Designing a helical minibinder against a polyketide cyclase/dehydrase

A phenylalanine on a loop of the target lies against both helices of the starting binder, in a site rich in aromatic side chains. The target is a polyketide cyclase/dehydrase from Nitrosopumilaceae, and the binder has 70 residues.

Target sequence: MNEFRLIQNSVLPPNKIFEISVDIKNFHHILPNNFKSLKIIKNDKSEKIVIEKIKFLGFSTSVKTKHVIIPPSLHYVFILSGPLKGSFFIESYKKSEIGTAIIIDVYLKFFGFMNGFSFLNNYIIKRMSSVMGEFIKVAEIKVHSENFNNE

Starting binder: MSPRSRRAARAAALREEAERMLGFAAALERIIRELEGSGDPRFLRKLRRQVRRLLRKAPELFREAERLES

Backbone model:
């Protein structure tokens, strides 16, 4: 299992950024270049199964995912199909002095044919960090916009 | 399970693995195009080596799957 941790901060309080991060049906509006469409095919109180059409690391493909949402601060994403089947992410949203520390623990399962692919780690970390930063930026703009419209 | 059913299950697994190889090779090719001219030459050589290996290996798995179902 190839493992790494991404950490970024937001000025939003934990409940606000978490609420946006688990609103899966709106991800194609938040990150349209990364999430082309999302279809929830099973939707329980804490668990969702989703068919995602995504573009990442040069992939443009449909991937089946399982999302386990544990309020107020934990969101698990399991990859159920495609080249990275068996991989998962653990998203944690922790209060910090400036707002929220957002921590994503990434666990990539490479199959045997991927032996020697560890040289990709820095590239993958850079690309995932960029997507994470864009999500945070859009979420902050969205909340700021809502505050002005409601006042 | 019959011998025919076991062969069919094995053939399906080989095709699934071959499809994963082709998908990942395509992803690596896109990275190569993105970094061509500006990327680290050693990193690009590693990417190209893996693409060639995957594109050589995947057809072998498809052919084996076909043999199992003949």
């Amino acid at each position: 299992m190839n493992e790494f941790r991404l950490i970024q901060n937001s000025v939003l309080p934990p409940n606000k950024i978490f609420e946006i991060s688990v609103d899966i049906k709106n991800f194609h509006h938040i990150l349209p270049n990364n999430f082309k469409s999302l279809k929830i095919i099973k939707n329980d109180k804490s668990e969702k199964i989703v068919i995602e059409k995504i573009k990442f690391l040069g992939f443009s493909t449909s991937v089946k995912t399982k999302h386990v949402i544990i309020p107020p601060s934990l969101h698990y994403v399991f990859i159920l199909s495609g080249p990275l089947k068996g991989s998962f992410f653990i998203e944690s949203y922790k209060k910090s002095e400036i707002g929220t520390a957002i921590i994503i623990d990434v666990y990539l399962k490479f199959f045997g044919f991927m032996n020697g692919f560890s040289f990709l780690n820095n590239y993958i970390i850079k690309r995932m960090s960029s997507v994470m930063g864009e999500f945070i930026k859009v979420a902050e703009i969205k909340v700021h916009s809502e505050n002005f419209n409601n006042e | 399970m019959s011998p025919r059913s076991r062969r069919a299950a094995r053939a399906a697994a080989l095709r699934e693995e071959a499809e994963r190889m082709l998908g990942f090779a395509a992803a690596l090719e896109r990275i190569i195009r993105e970094l061509e001219g500006s990327g680290d030459p050693r990193f690009l050589r590693k990417l190209r080596r893996q693409v060639r290996r995957l594109l050589r290996k995947a057809p072998e798995l498809f052919r084996e799957a076909e043999r199992l179902e003949s």

All structures and outcomes here are computed predictions, and none has been checked by experiment. Each mutant is compared with the template, the best design so far. Substitutions are always in the binder, and the residues they touch belong to the target.

Problem. Binder Ile31 packs on target Tyr123, and binder Phe43 on target Phe119, Leu120 and Tyr123. What follows from p.Ile31Phe with p.Phe43Glu?

Solution. Predicted binding is reduced, and no reliable complex forms. Glutamate probably suits this hydrophobic patch poorly, though the larger ring at 31 may also interfere.

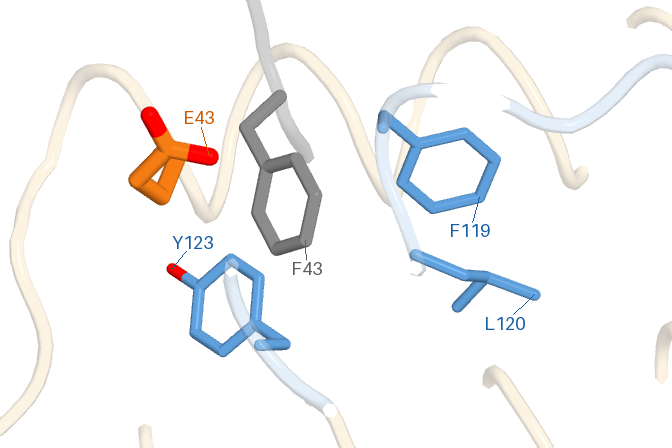
The p.Phe43Glu substitution near Phe119, Leu120 and Tyr123, with the old side chain gray, the new one orange and target residues blue. Throughout, dashed lines are the polar contacts of just the one model drawn; only those that persist from model to model count as bonds in the text.

Problem. Glu16 grazes target Lys85, Arg20 lies near that like charge while packing on Phe111 and Phe113, and Lys46 rests on Phe119. How do p.Glu16Asp, p.Arg20Tyr and p.Lys46Ile fare together?

Solution. The mutant ranks worse, with its placement uncertain. Tyrosine removes a possible repulsion, but aspartate and isoleucine favor helices less than the residues they replace, which may outweigh any gain.

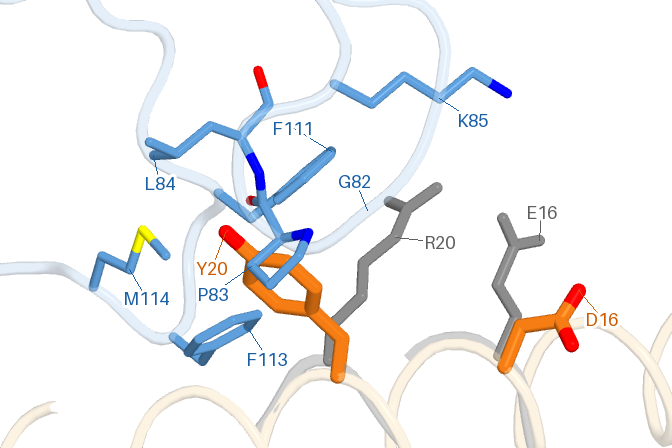
Substitutions p.Arg20Tyr and p.Glu16Asp on the template's pose, near target Lys85, Phe111 and Phe113.

Problem. Arg20 neighbors target Lys85, Phe111 and Phe113, while Leu47 packs on Phe119. What about p.Arg20Glu with p.Leu47Asn?

Solution. It is inferior by the score and cannot be confidently docked. Glutamate could complement the lysine, but polar asparagine may be a poor partner for Phe119.

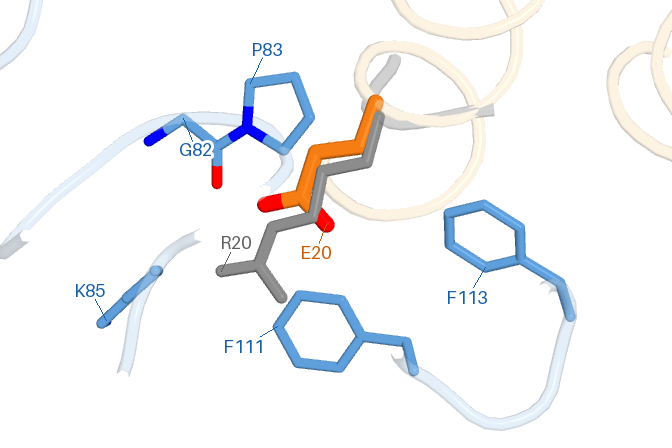
The p.Arg20Glu substitution on the template's pose, near target Lys85, Phe111 and Phe113.

Problem. Ala27 touches target Phe59, and Leu35 touches Tyr123. What do p.Ala27Asp and p.Leu35Phe do?

Solution. Predicted binding falls, leaving no trustworthy pose. A carboxylate against an aromatic face is a plausible cause, as is extra bulk at 35.

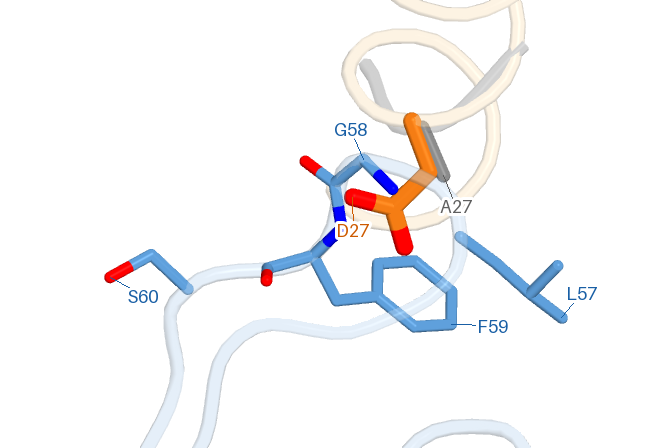
The p.Ala27Asp substitution on the template's pose, near target Gly58 and Phe59.

Problem. Glu16 only brushes target Lys85. What is the effect of p.Glu16Pro?

Solution. Predicted binding is essentially unchanged, and the template stays. Proline makes no stable target contact, while binder Leu28 picks up Phe117. Position 16 seems peripheral enough to tolerate even a helix breaker.

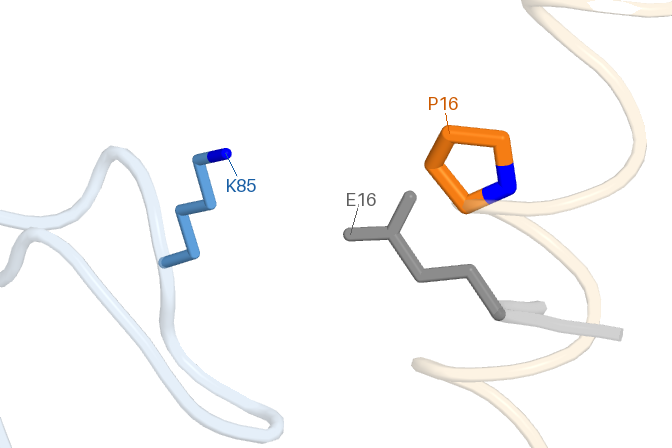
The p.Glu16Pro substitution near target Lys85.

Problem. Leu28 packs on target Leu120, and Leu47 on Phe119. How does p.Leu28Phe with p.Leu47Gln rank?

Solution. It ranks worse, without a dependable binding mode. The ring may crowd Leu120, or the amide may match Phe119 poorly.

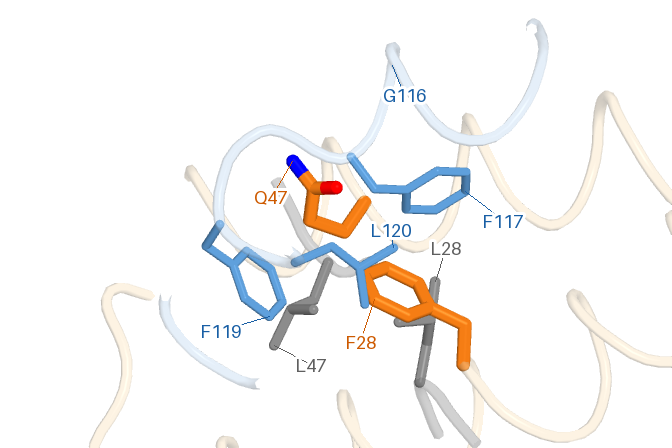
Substitutions p.Leu28Phe and p.Leu47Gln near target Phe117, Phe119 and Leu120.

Problem. Phe24 reaches target Phe113, Met114, Phe117 and Leu120, and Leu28 shares Leu120. What happens with p.Phe24Gly and p.Leu28Lys?

Solution. Predicted binding is reduced, and the model cannot settle on a pose. Removing a central side chain and adding a charge beside it probably dismantles the hydrophobic core of the interface.

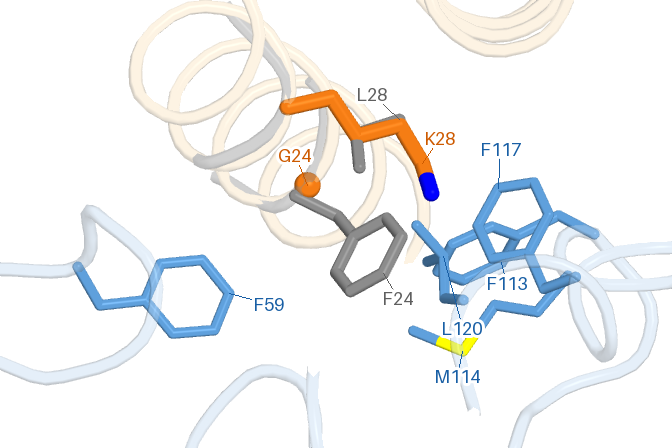
Substitutions p.Phe24Gly and p.Leu28Lys on the template's pose, near target Phe113, Met114, Phe117 and Leu120.

Problem. Lys46 lies against target Phe119. What does p.Lys46Met do alone?

Solution. The mutant is inferior by the score, with no convincing complex. Methionine could also pack on a ring, so the contacts do not explain this. Lysine's positive charge may matter.

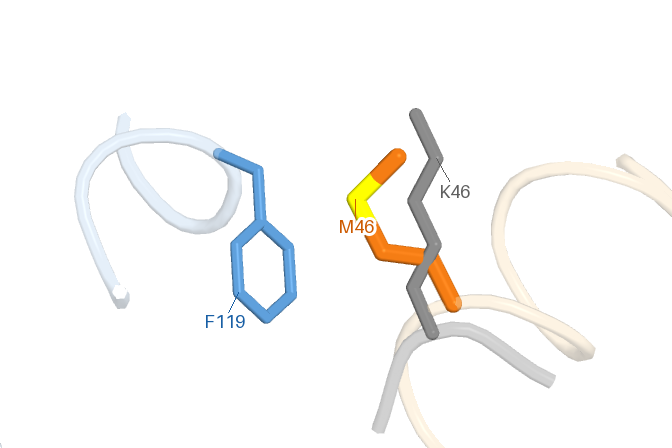
The p.Lys46Met substitution near target Phe119.

Problem. Ala27 meets target Phe59, and Leu47 meets Phe119. What results from p.Ala27Val with p.Leu47Tyr?

Solution. The pair ranks worse and leaves the binder's position in doubt. Both side chains grow, perhaps beyond the space available.

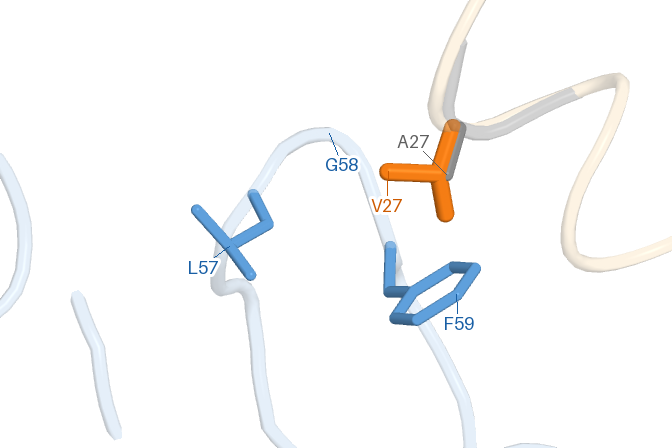
The p.Ala27Val substitution on the template's pose, near target Leu57, Gly58 and Phe59.

Problem. Leu47 packs on target Phe119. How does p.Leu47Ala fare?

Solution. Predicted binding is improved, and this mutant becomes the template. Alanine still touches Phe119, while binder Phe24 gains target Leu57 and Arg20 leaves Phe111. A small, nonpolar, helix-favoring residue may let the binder settle into a better fit.

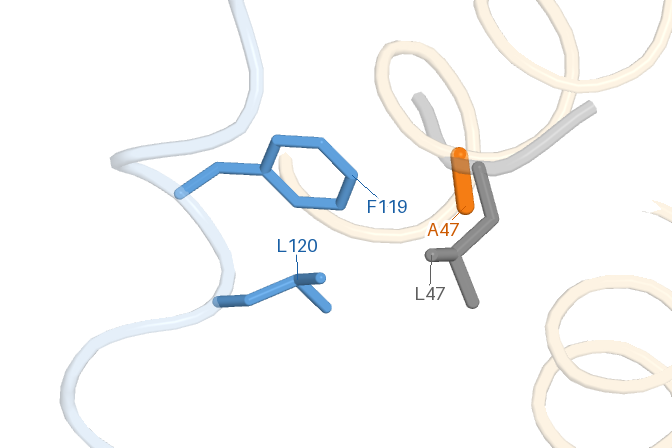
The p.Leu47Ala substitution near target Phe119 and Leu120.

Problem. Arg20 now hydrogen-bonds to target Thr61 and the Ser62 backbone and packs on Phe113, while Gln50 lies on Phe117 and Phe119. What about p.Arg20Asn with p.Gln50Pro?

Solution. This mutant ranks worse. Asn20 packs on Phe59 and Phe113 without those hydrogen bonds, Pro50 keeps only Phe117, and binder Arg53 loses its bond to the Phe113 backbone. Proline may distort the second helix where it meets the target.

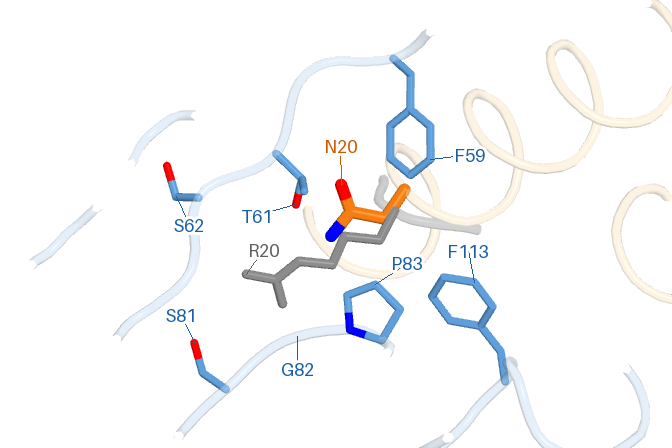
The p.Arg20Asn substitution near target Phe59, Thr61, Ser62 and Phe113.

Problem. Glu16 skims target Ser62, Glu17 packs on Phe113, and Phe24 sits among Phe56, Leu57, Phe59, Pro83, Phe113, Met114 and Phe117. What do p.Glu16Phe, p.Glu17Thr and p.Phe24Leu do?

Solution. Predicted binding drops, and no firm pose emerges. Leucine may have the wrong shape for this pocket, but the two lost glutamates could equally be responsible.

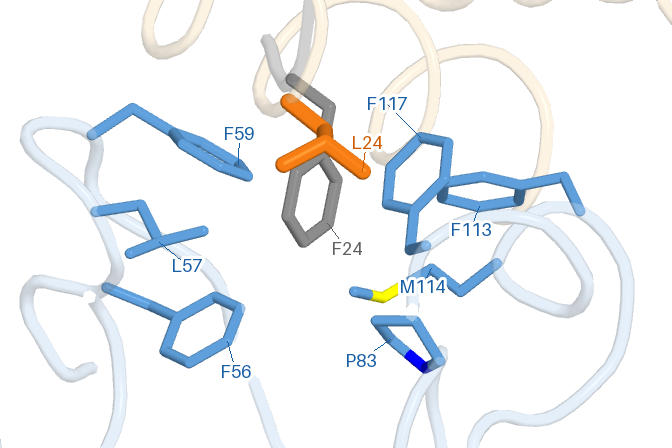
The p.Phe24Leu substitution on the template's pose, near target Phe59, Pro83, Phe113 and Phe117.

Problem. Arg20 contacts target Thr61, Ser62 and Phe113, and Phe24 fills that same hydrophobic pocket. How does p.Arg20Asn with p.Phe24Ile compare?

Solution. It is far superior by the score and becomes the template. Asn20 hydrogen-bonds to Thr61 and packs on Pro83 and Phe113. Ile24 keeps the pocket contacts except Leu57, whose backbone now bonds to binder Arg30. Two shorter side chains may seat the helix more snugly. Since Asn20 also appears in the lower-ranked mutant with Pro50, its value probably depends on context, and neither substitution earns sole credit.

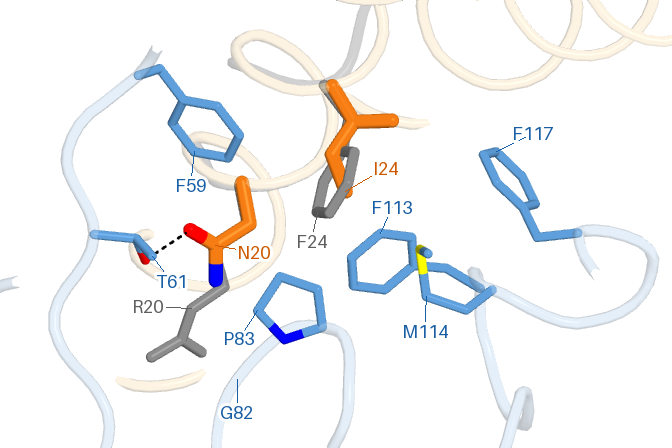
Substitutions p.Phe24Ile and p.Arg20Asn near target Phe59, Thr61, Pro83 and Phe113.

Problem. Met21 packs on target Phe113, Phe43 covers Phe119 and Leu120, and Arg53 bonds to the Phe113 backbone. What follows from p.Met21Gln, p.Phe43His and p.Arg53Ala?

Solution. Predicted binding is sharply reduced, with no credible docking. Two hydrophobic residues turn polar and a hydrogen-bond donor disappears, and any of these could contribute.

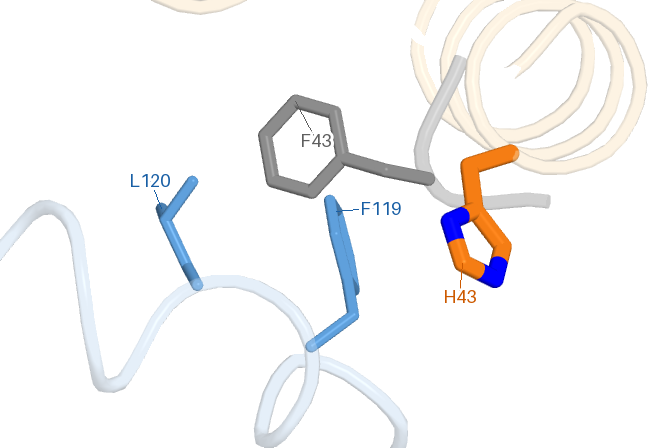
The p.Phe43His substitution on the template's pose, near target Phe119 and Leu120.

Problem. Glu16 just reaches target Ser62, Leu28 packs on Phe117, Phe119 and Leu120, and Lys46 on Phe119. How do p.Glu16Tyr, p.Leu28Asn and p.Lys46Glu rank?

Solution. They rank far worse, and the arrangement is unresolved. Likely suspects are an amide in the hydrophobic cluster and the charge reversal at 46, where losing lysine already proves costly.

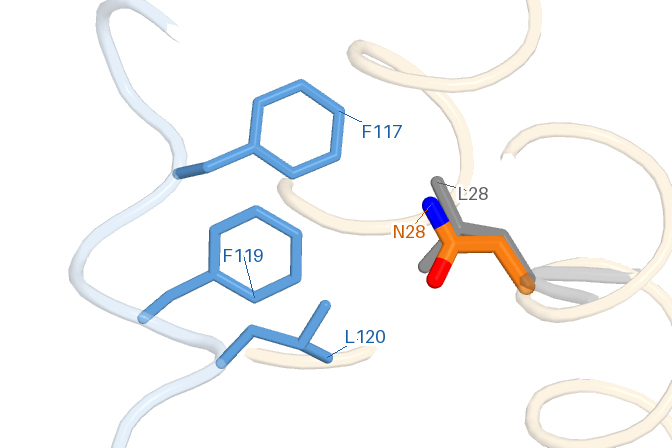
The p.Leu28Asn substitution on the template's pose, near target Phe117, Phe119 and Leu120.

Problem. Gly23 scarcely contacts target Phe59, and Gln50 packs on Phe117 and Phe119. What about p.Gly23Trp with p.Gln50Ile?

Solution. The mutant is far inferior by the score. Ile50 keeps both partners, Trp23 reaches Phe59, Thr61 and Pro83, and binder Ala26 gains Phe59. However, Asn20 trades Phe113 and its Thr61 hydrogen bond for Gly82 and Phe111, and Glu17 loses Phe113. Tryptophan may wedge the first helix out of place, so added contacts need not mean a better fit.

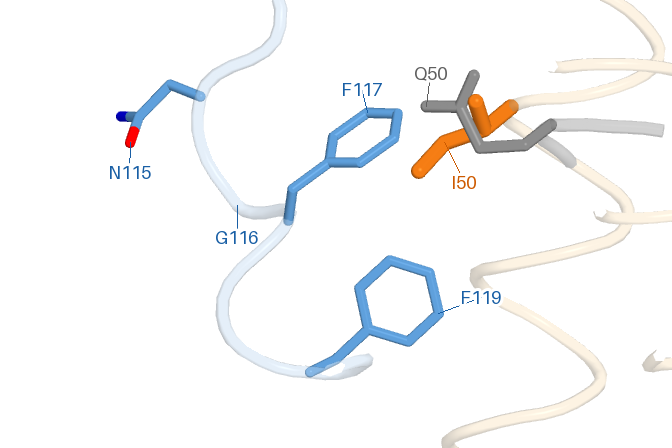
The p.Gln50Ile substitution near target Phe117 and Phe119.

Problem. Binder Pro41, Lys57 and Leu61 have no lasting contact with the target. What do p.Pro41Tyr, p.Lys57Met and p.Leu61Thr do?

Solution. Predicted binding is improved, and all three enter the template. Met57 packs on target Phe113 as Asn20 leaves it, and binder Arg53 gains a bond to the Asn115 backbone. Binder Tyr41 and Thr61 stay clear of the target. Methionine's nonpolar contact is a plausible cause, though the other two could act through the binder's fold.

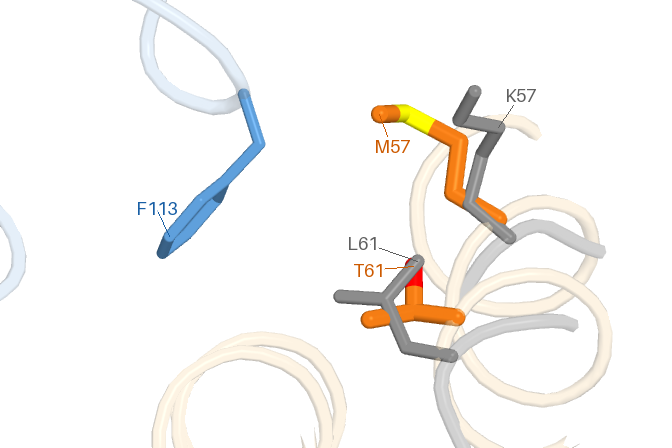
Substitutions p.Lys57Met and p.Leu61Thr, with target Phe113.

Problem. Asn20 bonds to target Thr61 and packs on Phe59 and Pro83, Phe43 covers Phe119 and Leu120, and Ala47 touches Phe119. What results from p.Asn20Gly, p.Phe43Gln and p.Ala47Gly?

Solution. The mutant ranks much worse and has no well-defined pose. The glycines remove contacting side chains and may loosen both helices, while glutamine probably replaces the ring poorly.

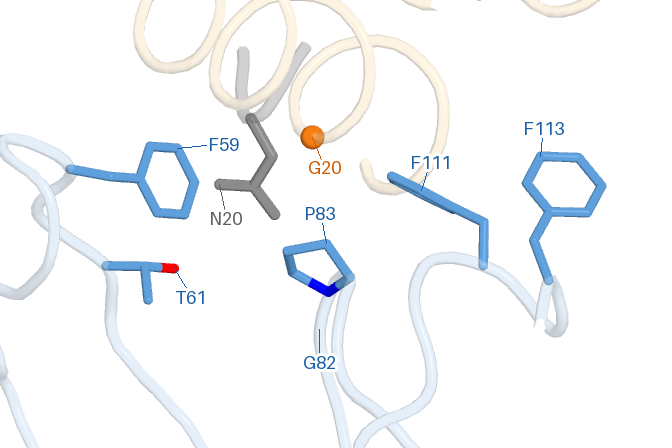
The p.Asn20Gly substitution near target Phe59, Thr61 and Pro83.

Problem. Neither binder Met1 nor Ala18 steadily touches the target. How do p.Met1Pro and p.Ala18Gly fare?

Solution. Predicted binding is about the same, so neither is kept. Both new residues remain outside the interface, which probably explains the tolerance.

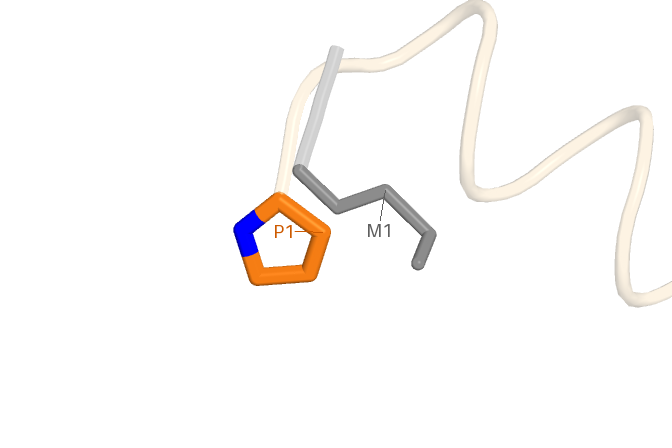
The p.Met1Pro substitution, with no target residue close enough to draw.

The best design carries p.Arg20Asn, p.Phe24Ile, p.Pro41Tyr, p.Leu47Ala, p.Lys57Met and p.Leu61Thr. It ranks far better than the start, and its interface is predicted with confidence.

Final binder: MSPRSRRAARAAALREEAENMLGIAAALERIIRELEGSGDYRFLRKARRQVRRLLRMAPETFREAERLES

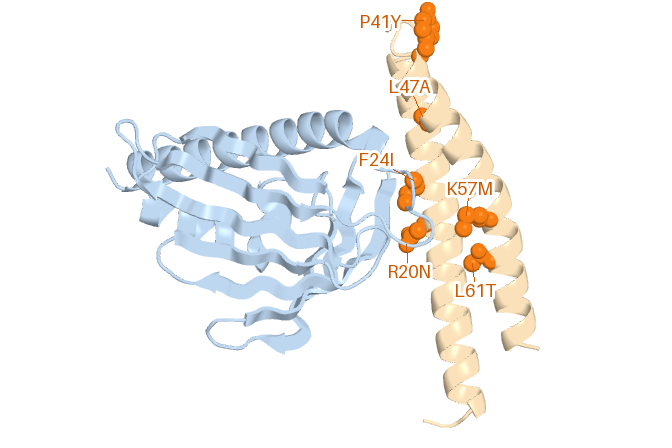
The final complex, with the target pale blue, the binder pale orange and side chains that differ from the start as orange spheres.

The predictions favor closely fitted nonpolar side chains against this target's aromatic loops and helix. Binder Ile24 occupies the center, among target Phe59, Pro83, Phe113, Met114 and Phe117. Met21, Leu54 and Met57 surround target Phe113, Leu28 and Phe43 cover Leu120, and Ile31 and Leu35 meet Tyr123. Beside target Phe119, the single substitutions favor alanine over leucine at 47 and lysine over methionine at 46.

Around this core, the favored design places hydrogen bonds from Asn20 to target Thr61, Glu34 to Tyr123, Arg30 to the Gly58 backbone, and Arg53 to the Phe113 and Asn115 backbones. The predictions argue against polar residues at 28, 43 and 47, added bulk at 23 and 27, and glycine or proline at 24, 47 and 50, although these warnings rest on combined substitutions.